Client: The target is a CheY-like receiver domain from Lishizhenia, and the binder is a nanobody.

Target sequence: MQLDRNKILLIDDNEITNFCNKDIIGDLNIFNEILAFTSPGETLDYLKSLFENKKDIPAIFIVDVKMPEMDGFELIDEIDELFEEHDFELMPLFFILTTSNHKRDYEQFDKTPQAKEYITKPLSEEKLKEMLSKFSFLD

Starting nanobody: EVQLVESGGGLVQAGESLRLSCAASGSISSIIYMGWYRQPPGKQREGVAAISSRGNPGYAESVKGRFAISKANAKNTVYLQMNSLRPEDTAVYYCKVTTDDDDYWGQGTQVTVSS

The two are predicted to dock like this:
């Protein structure tokens, strides 16, 4: 199993935010598949199904911080545990997306080494291109 | 800096319609989305509909087929046509405008749907 560089996964409990972000990412014409989930549970179930079917894991995750039941940092921790359970040693790029630069969110980001970038909402084409360039996704 | 002027809220009976409008002014050239969110009593604010600068509309599942979002490009005004209203549509409705750098919110307008 590998990371699929043509797949990106969005997690935000707000359907409209997912619509807007999916539309922006689609305009880049970089990814073959843009997945969007509104709950951590759906996201974890999807990833479990990929391991069960030996499918490749999306290379990029854009994770909203504030969600009911489980926040974005907790979700990243759960994904890490799931990967460890399956001896999956490759690491997707996790981008944290948030509505503000609250001190608590910044401190939690510093404690989450899997999270590569902290992006203030709104997501824009310019912010996305900058981040993707940093991690060699733009050709 | 974007300024928003909202209108169109009110009290209606179930099954009736309302039309909300929101006009944006100021630094409008950087707008990428305009849309509507709502906060039902005692609940979190939730997305309702958005429309891109290219005219691509998106809707929450709870309003699909009943609500229609549109915009007047020349006036930077977004409209939400709300048909077949239900008591569960009762909420404060907020206009939201998204630019490259930030989100801007209206003050909100009350929509109340009585059974």
């Amino acid at each position: 199993m590998q990371l699929d560089r043509n797949k990106i996964l969005l997690i935000d409990d707000n359907e409209i935010t997912n619509f807007c972000n999916k539309d922006i990412i689609g305009d880049l014409n970089i990814f073959n598949e843009i997945l969007a989930f509104t709950s951590p549970g759906e996201t974890l179930d999807y990833l479990k199904s990929l391991f069960e079917n030996k499918k490749d894991i999306p290379a990029i995750f854009i994770v909203d911080v504030k969600m009911p039941e489980m926040d974005g940092f907790e979700l990243i921790d759960e994904i890490d545990e799931l990967f460890e359970e399956h001896d999956f040693e490759l690491m997707p790029l996790f981008f944290i997306l948030t509505t503000s630069n609250h001190k608590r969110d910044y401190e939690q980001f510093d404690k989450t080494p899997q999270a590569k970038e902290y992006i203030t909402k709104p997501l824009s084409e310019e912010k996305l291109k900058e981040m993707l360039s940093k991690f060699s996704f733009l050709d | 800096e974007v300024q928003l002027v909202e209108s169109g809220g009110g009290l209606v009976q179930a099954g009736e319609s309302l039309r909300l409008s929101c006009a944006a002014s100021g630094s409008i050239s950087s707008i990428i989305y305009m849309g509507w969110y709502r906060q039902p009593p005692g609940k979190q604010r939730e997305g309702v509909a958005a429309i891109s600068s290219r005219g691509n509309p998106g809707y929450a599942e709870s309003v699909k087929g009943r609500f229609a979002i549109s915009k007047a490009n020349a006036k930077n005004t977004v409209y939400l046509q709300m048909n077949s209203l239900r008591p569960e549509d009762t909420a404060v409705y907020y206009c939201k405008v998204t630019t490259d750098d930030d989100d801007y919110w209206g003050q909100g307008t009350q929509v109340t749907v009585s059974s």

What does the site look like?

Consultant: It is mostly helical. The target offers hydrophobic Ile16, Phe19, Cys20 and Ile24, acidic Glu15, Asp23 and Asp27, and a loop carrying Pro122 and Ser124. Numbering is sequential along each chain, not an antibody scheme. All structures and outcomes here come from computation, not experiment.

Client: My budget covers only nanobody substitutions that improve binding. Does aspartate 101 to glutamate qualify?

Consultant: It doesn't; predicted binding is flat. In CDR3, Asp101 only grazes the target's Lys121 and Pro122, and the longer glutamate just brushes Pro122.

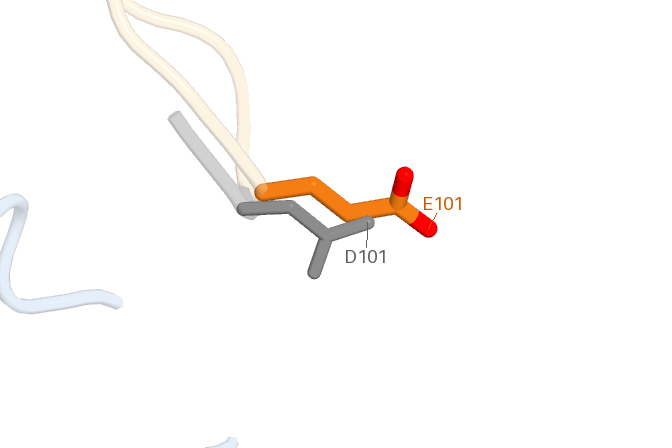
Aspartate 101 to glutamate, with old side chains gray, new ones orange and target residues blue, though none is close enough to draw here. Only one of the repeated predictions is pictured each time, with dashes for its possible hydrogen bonds; the text goes by what most predictions agree on, which may be fewer bonds.

Client: Is the binder improved by isoleucine 32 to tryptophan with tyrosine 33 to alanine?

Consultant: It appears not; predicted binding worsens sharply, and no reliable pose emerges. In CDR1, Ile32 skims the target's Ile24 and Leu123, while Tyr33 packs against Cys20, Asp23 and Ile24 and hydrogen-bonds to Asp23 and the Cys20 backbone. Losing that ring is a plausible cause, but the bulky tryptophan could also contribute.

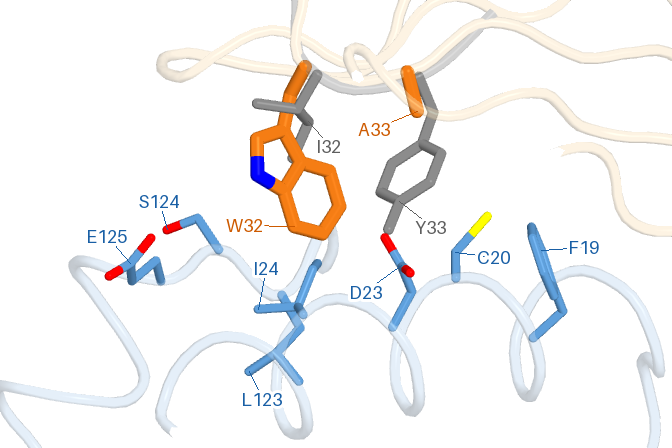
Isoleucine 32 to tryptophan and tyrosine 33 to alanine, laid onto the earlier pose near target Cys20, Asp23, Ile24 and Leu123.

Client: Tyrosine 33 to phenylalanine with asparagine 56 to arginine: stronger or weaker?

Consultant: Stronger, by prediction, so this becomes the incumbent, the design to beat. Phe33 gives up both hydrogen bonds but keeps the ring's packing. In CDR2, Asn56 hydrogen-bonds to the target's Asp23, whereas Arg56 packs against it and forms salt bridges with both Asp23 and Asp27. A positive charge suits that acidic pair, though neither substitution can take sole credit.

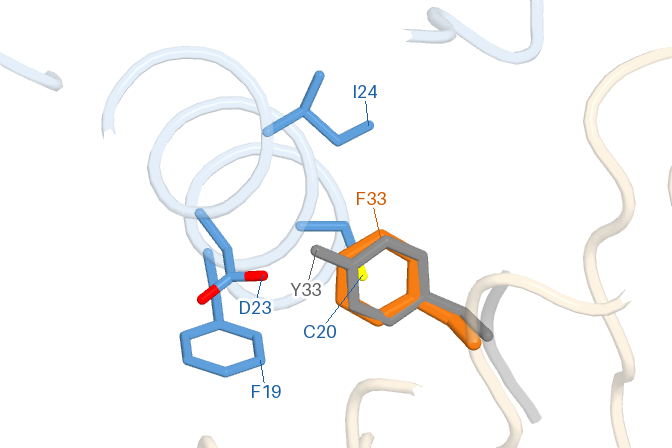
Tyrosine 33 to phenylalanine, beside target Phe19, Cys20, Asp23 and Ile24.

Client: Does threonine 99 to alanine earn a place in the budget?

Consultant: It doesn't; computed binding is level. CDR3 loses a faint touch on the target's Pro122. The binder's Asp101 gains a hydrogen bond to Ser124, but also replaces Asp100 as the like charge near the target's Glu126.

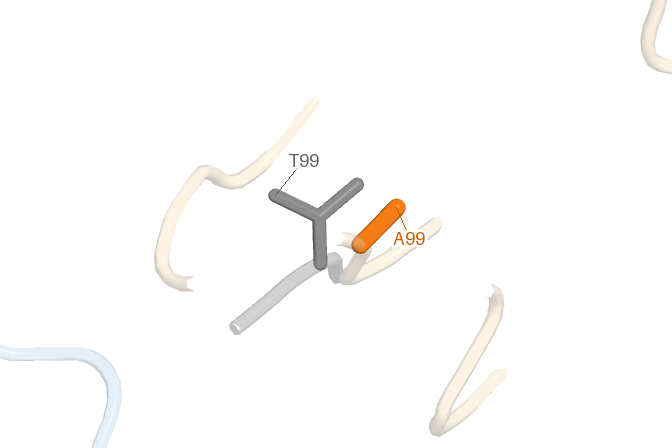
Threonine 99 to alanine, with no target residue close enough to draw.

Client: Do alanine 50 to isoleucine and glycine 58 to asparagine improve the binder?

Consultant: It appears not; predicted binding is far worse, with no dependable pose. In the incumbent's CDR2, Ala50 rests against the target's Phe19, and Gly58 lightly touches Ile16 and Phe19. Larger side chains may not fit there, though either or both could be responsible.

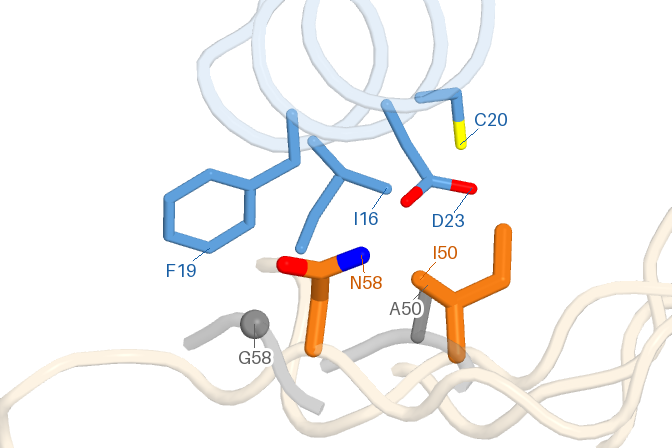
Alanine 50 to isoleucine and glycine 58 to asparagine, with target Ile16, Phe19, Cys20 and Asp23.

Client: Stronger or weaker for phenylalanine 33 to tyrosine with alanine 50 to valine?

Consultant: Weaker, in the model. Tyr33 regains its hydrogen bonds but stops packing on the target's Asp23. Val50 reaches Ile16 and Cys20 as well as Phe19. The added contacts don't explain the decline; crowding is possible, but neither substitution is isolated.

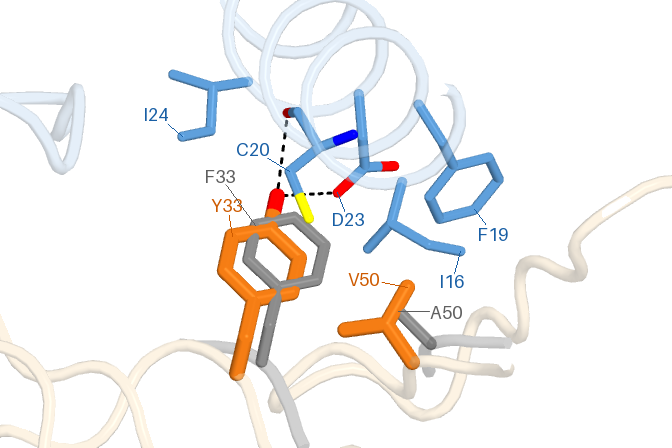
Phenylalanine 33 to tyrosine and alanine 50 to valine, with target Ile16, Phe19, Cys20, Asp23 and Ile24.

Client: Is tyrosine 59 to phenylalanine worth funding?

Consultant: No; expected binding is flat. Either ring at this CDR2 position only skims the target's Ile16, so the hydroxyl seems dispensable. The binder's Asp100 is no longer close to Glu126, without evident benefit.

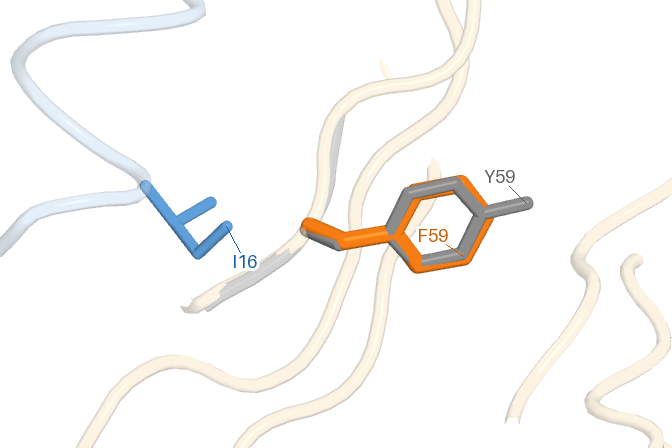
Tyrosine 59 to phenylalanine, near target Ile16.

Client: Is the binder improved by isoleucine 32 to arginine?

Consultant: It appears so; predicted binding rises, and this design becomes the incumbent. Isoleucine's glancing contacts with the target's Ile24 and Leu123 give way to salt bridges with Asp23 and Asp27, so two arginines now engage that pair. Asp100 also loses its closeness to Glu126, but that brings no gain in the previous design, making the bridges the likelier cause.

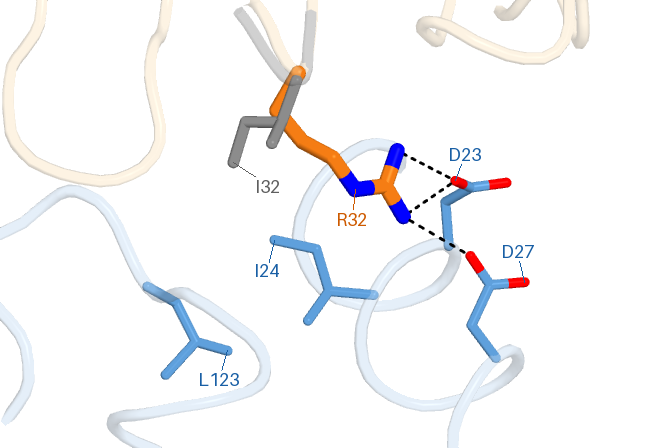
Isoleucine 32 to arginine, with target Asp23, Ile24, Asp27 and Leu123.

Client: Pick a word for arginine 54 to lysine with aspartate 103 to glutamate: stronger or weaker?

Consultant: Neither; they are predicted about equal. In CDR2, Arg54 bridges to the target's Asp27 in the starting design but hardly reaches it in the incumbent, and Lys54 restores that bridge. In CDR3, Glu103 packs on Pro122, which Asp103 only brushes. Neither substitution is carried forward.

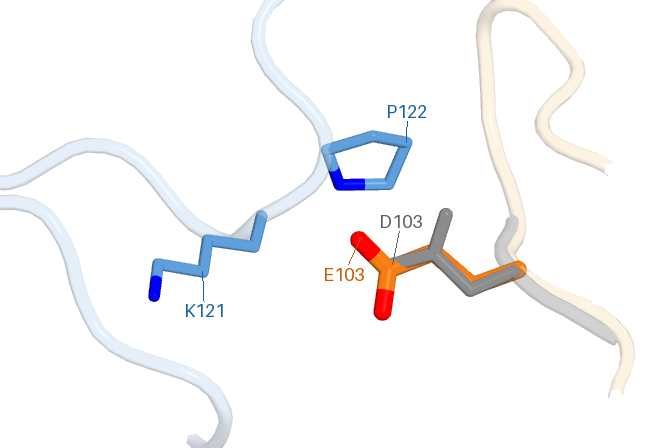
Aspartate 103 to glutamate, near target Lys121 and Pro122.

Client: Does threonine 99 to serine qualify for my budget?

Consultant: It doesn't; modelled binding holds steady. Both residues just graze the target's Pro122. With alanine also tolerated, this side chain seems to contribute little.

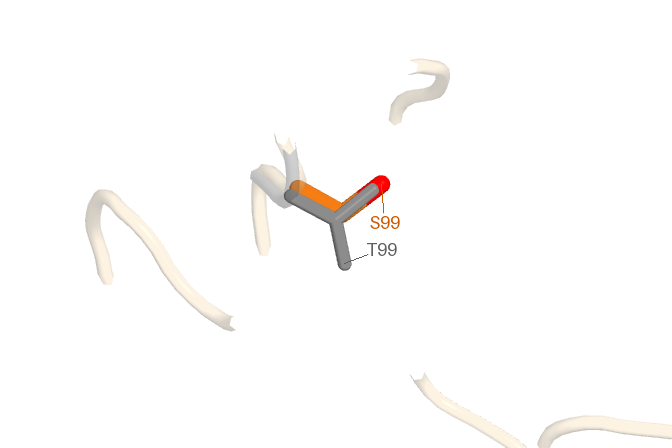
Threonine 99 to serine, with no target residue near enough to show.

Client: Does arginine 32 to histidine with aspartate 100 to glutamate improve things?

Consultant: It appears not; predicted binding worsens. Histidine, shorter and mostly neutral, loses both salt bridges and merely touches the target's Ser124. In CDR3, Asp100 brushes Pro122 and Ser124, whereas Glu100 brings its negative charge close to the target's Glu126. Both changes plausibly hurt.

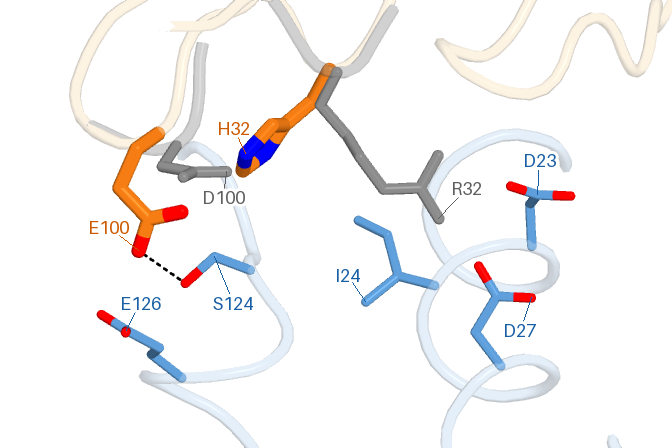
Arginine 32 to histidine and aspartate 100 to glutamate, with target Asp23, Ile24, Asp27, Ser124 and Glu126.

Client: And glycine 58 to alanine: stronger or weaker?

Consultant: Weaker, as computed. The new methyl turns a light touch into packing on the target's Phe19, but the binder's Arg56 loses its bridge to Asp27. I infer that even a small side chain here shifts CDR2, which also fits the poor result of the design containing Asn58.

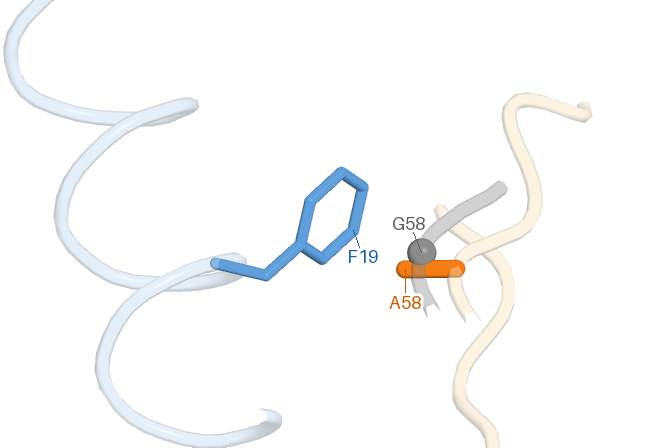
Glycine 58 to alanine, beside target Phe19.

Client: Should I spend on proline 57 to threonine with aspartate 103 to glutamate?

Consultant: No; predicted binding is flat. Position 57 in CDR2 skims the target's Phe19 either way. Glu103 again packs on Pro122, and again the design gains nothing.

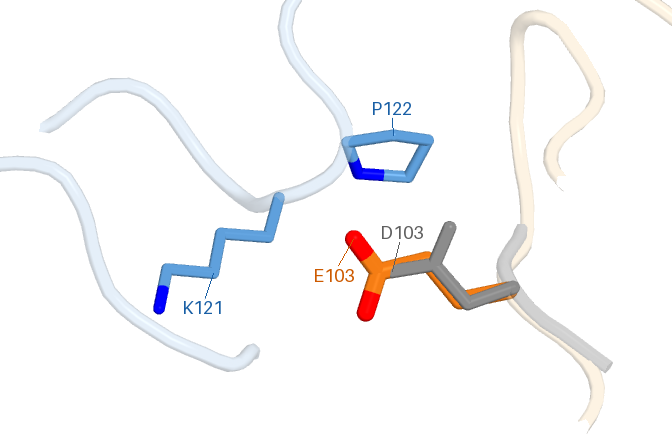
Aspartate 103 to glutamate, alongside target Lys121 and Pro122.

Client: Is the binder improved by glycine 55 to aspartate with proline 57 to threonine?

Consultant: It appears not; the prediction scarcely moves. Neither Gly55 nor Asp55 in CDR2 holds a lasting contact with the target, which probably explains why the added acid is tolerated. Thr57 keeps proline's faint touch on the target's Phe19.

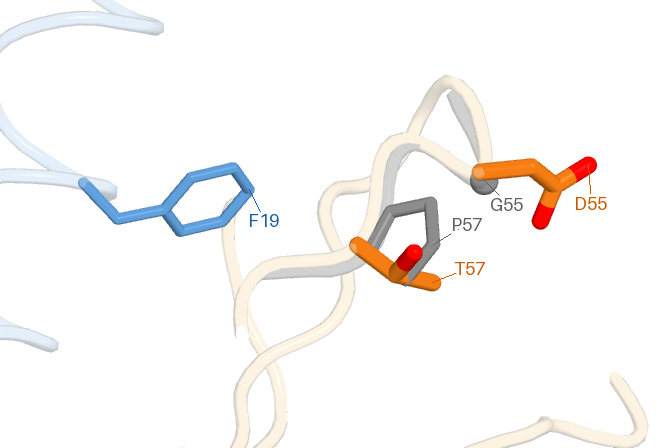
Glycine 55 to aspartate and proline 57 to threonine, near target Phe19.

Client: Arginine 54 to lysine alone: stronger or weaker?

Consultant: Neither; modelled binding is about equal. Lys54 again turns a slight contact with the target's Asp27 into a salt bridge, and Arg32 gains packing on Ile24. Perhaps Asp27, already paired with two arginines, gains little from another partner.

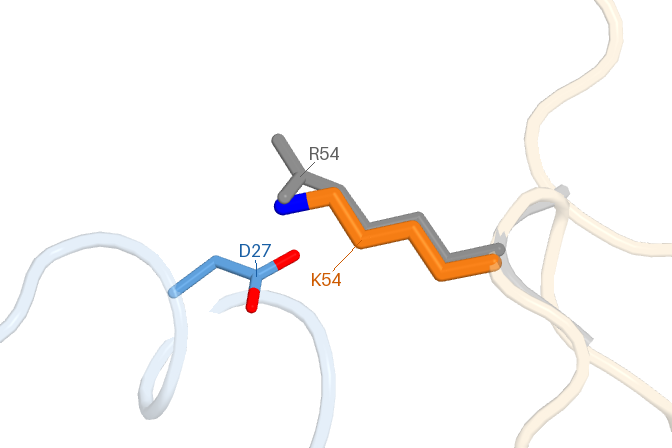
Arginine 54 to lysine, beside target Asp27.

Client: Does proline 57 to threonine alone make the budget?

Consultant: It doesn't; predicted binding is flat. Both residues only brush the target's Phe19, and proline's rigidity seems unnecessary.

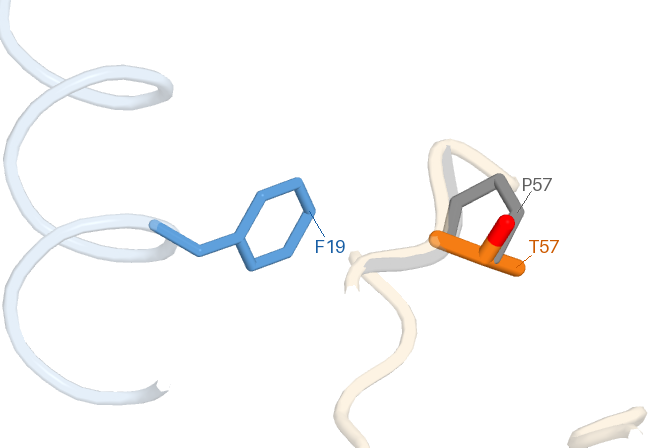
Proline 57 to threonine, near target Phe19.

Client: Which design comes out best?

Consultant: The one carrying isoleucine 32 to arginine, tyrosine 33 to phenylalanine and asparagine 56 to arginine. It is predicted to bind far better than the start, with a confidently modelled interface.

Final nanobody: EVQLVESGGGLVQAGESLRLSCAASGSISSIRFMGWYRQPPGKQREGVAAISSRGRPGYAESVKGRFAISKANAKNTVYLQMNSLRPEDTAVYYCKVTTDDDDYWGQGTQVTVSS

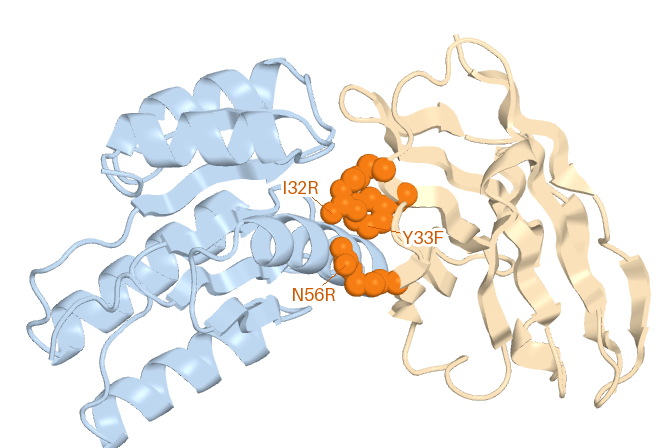
The final complex, with the target pale blue, the binder pale orange and side chains that differ from the start as orange spheres.

Client: What does this target want from a binder?

Consultant: The predictions favor long, positive side chains at binder positions 32 and 56, where arginines bridge to the target's Asp23 and Asp27, and an aromatic ring at 33 against Cys20, Asp23 and Ile24. Beside Phe19 they favor small residues, Ala50 and Gly58.

Three further contacts persist, though no substitution probes them: framework Tyr37 on the target's Ile16, framework Glu61 in a backbone hydrogen bond with Glu15, and CDR3's Thr98 on Pro122.

The predictions argue against enlarging position 58 and, less firmly because those changes come in pairs, against bulk at 50, removing the ring at 33, or extending an acid toward the target's Glu126. The substitutions tried at 54, 55, 57, 59, 99, 101 and 103 make little predicted difference, even when they add a contact.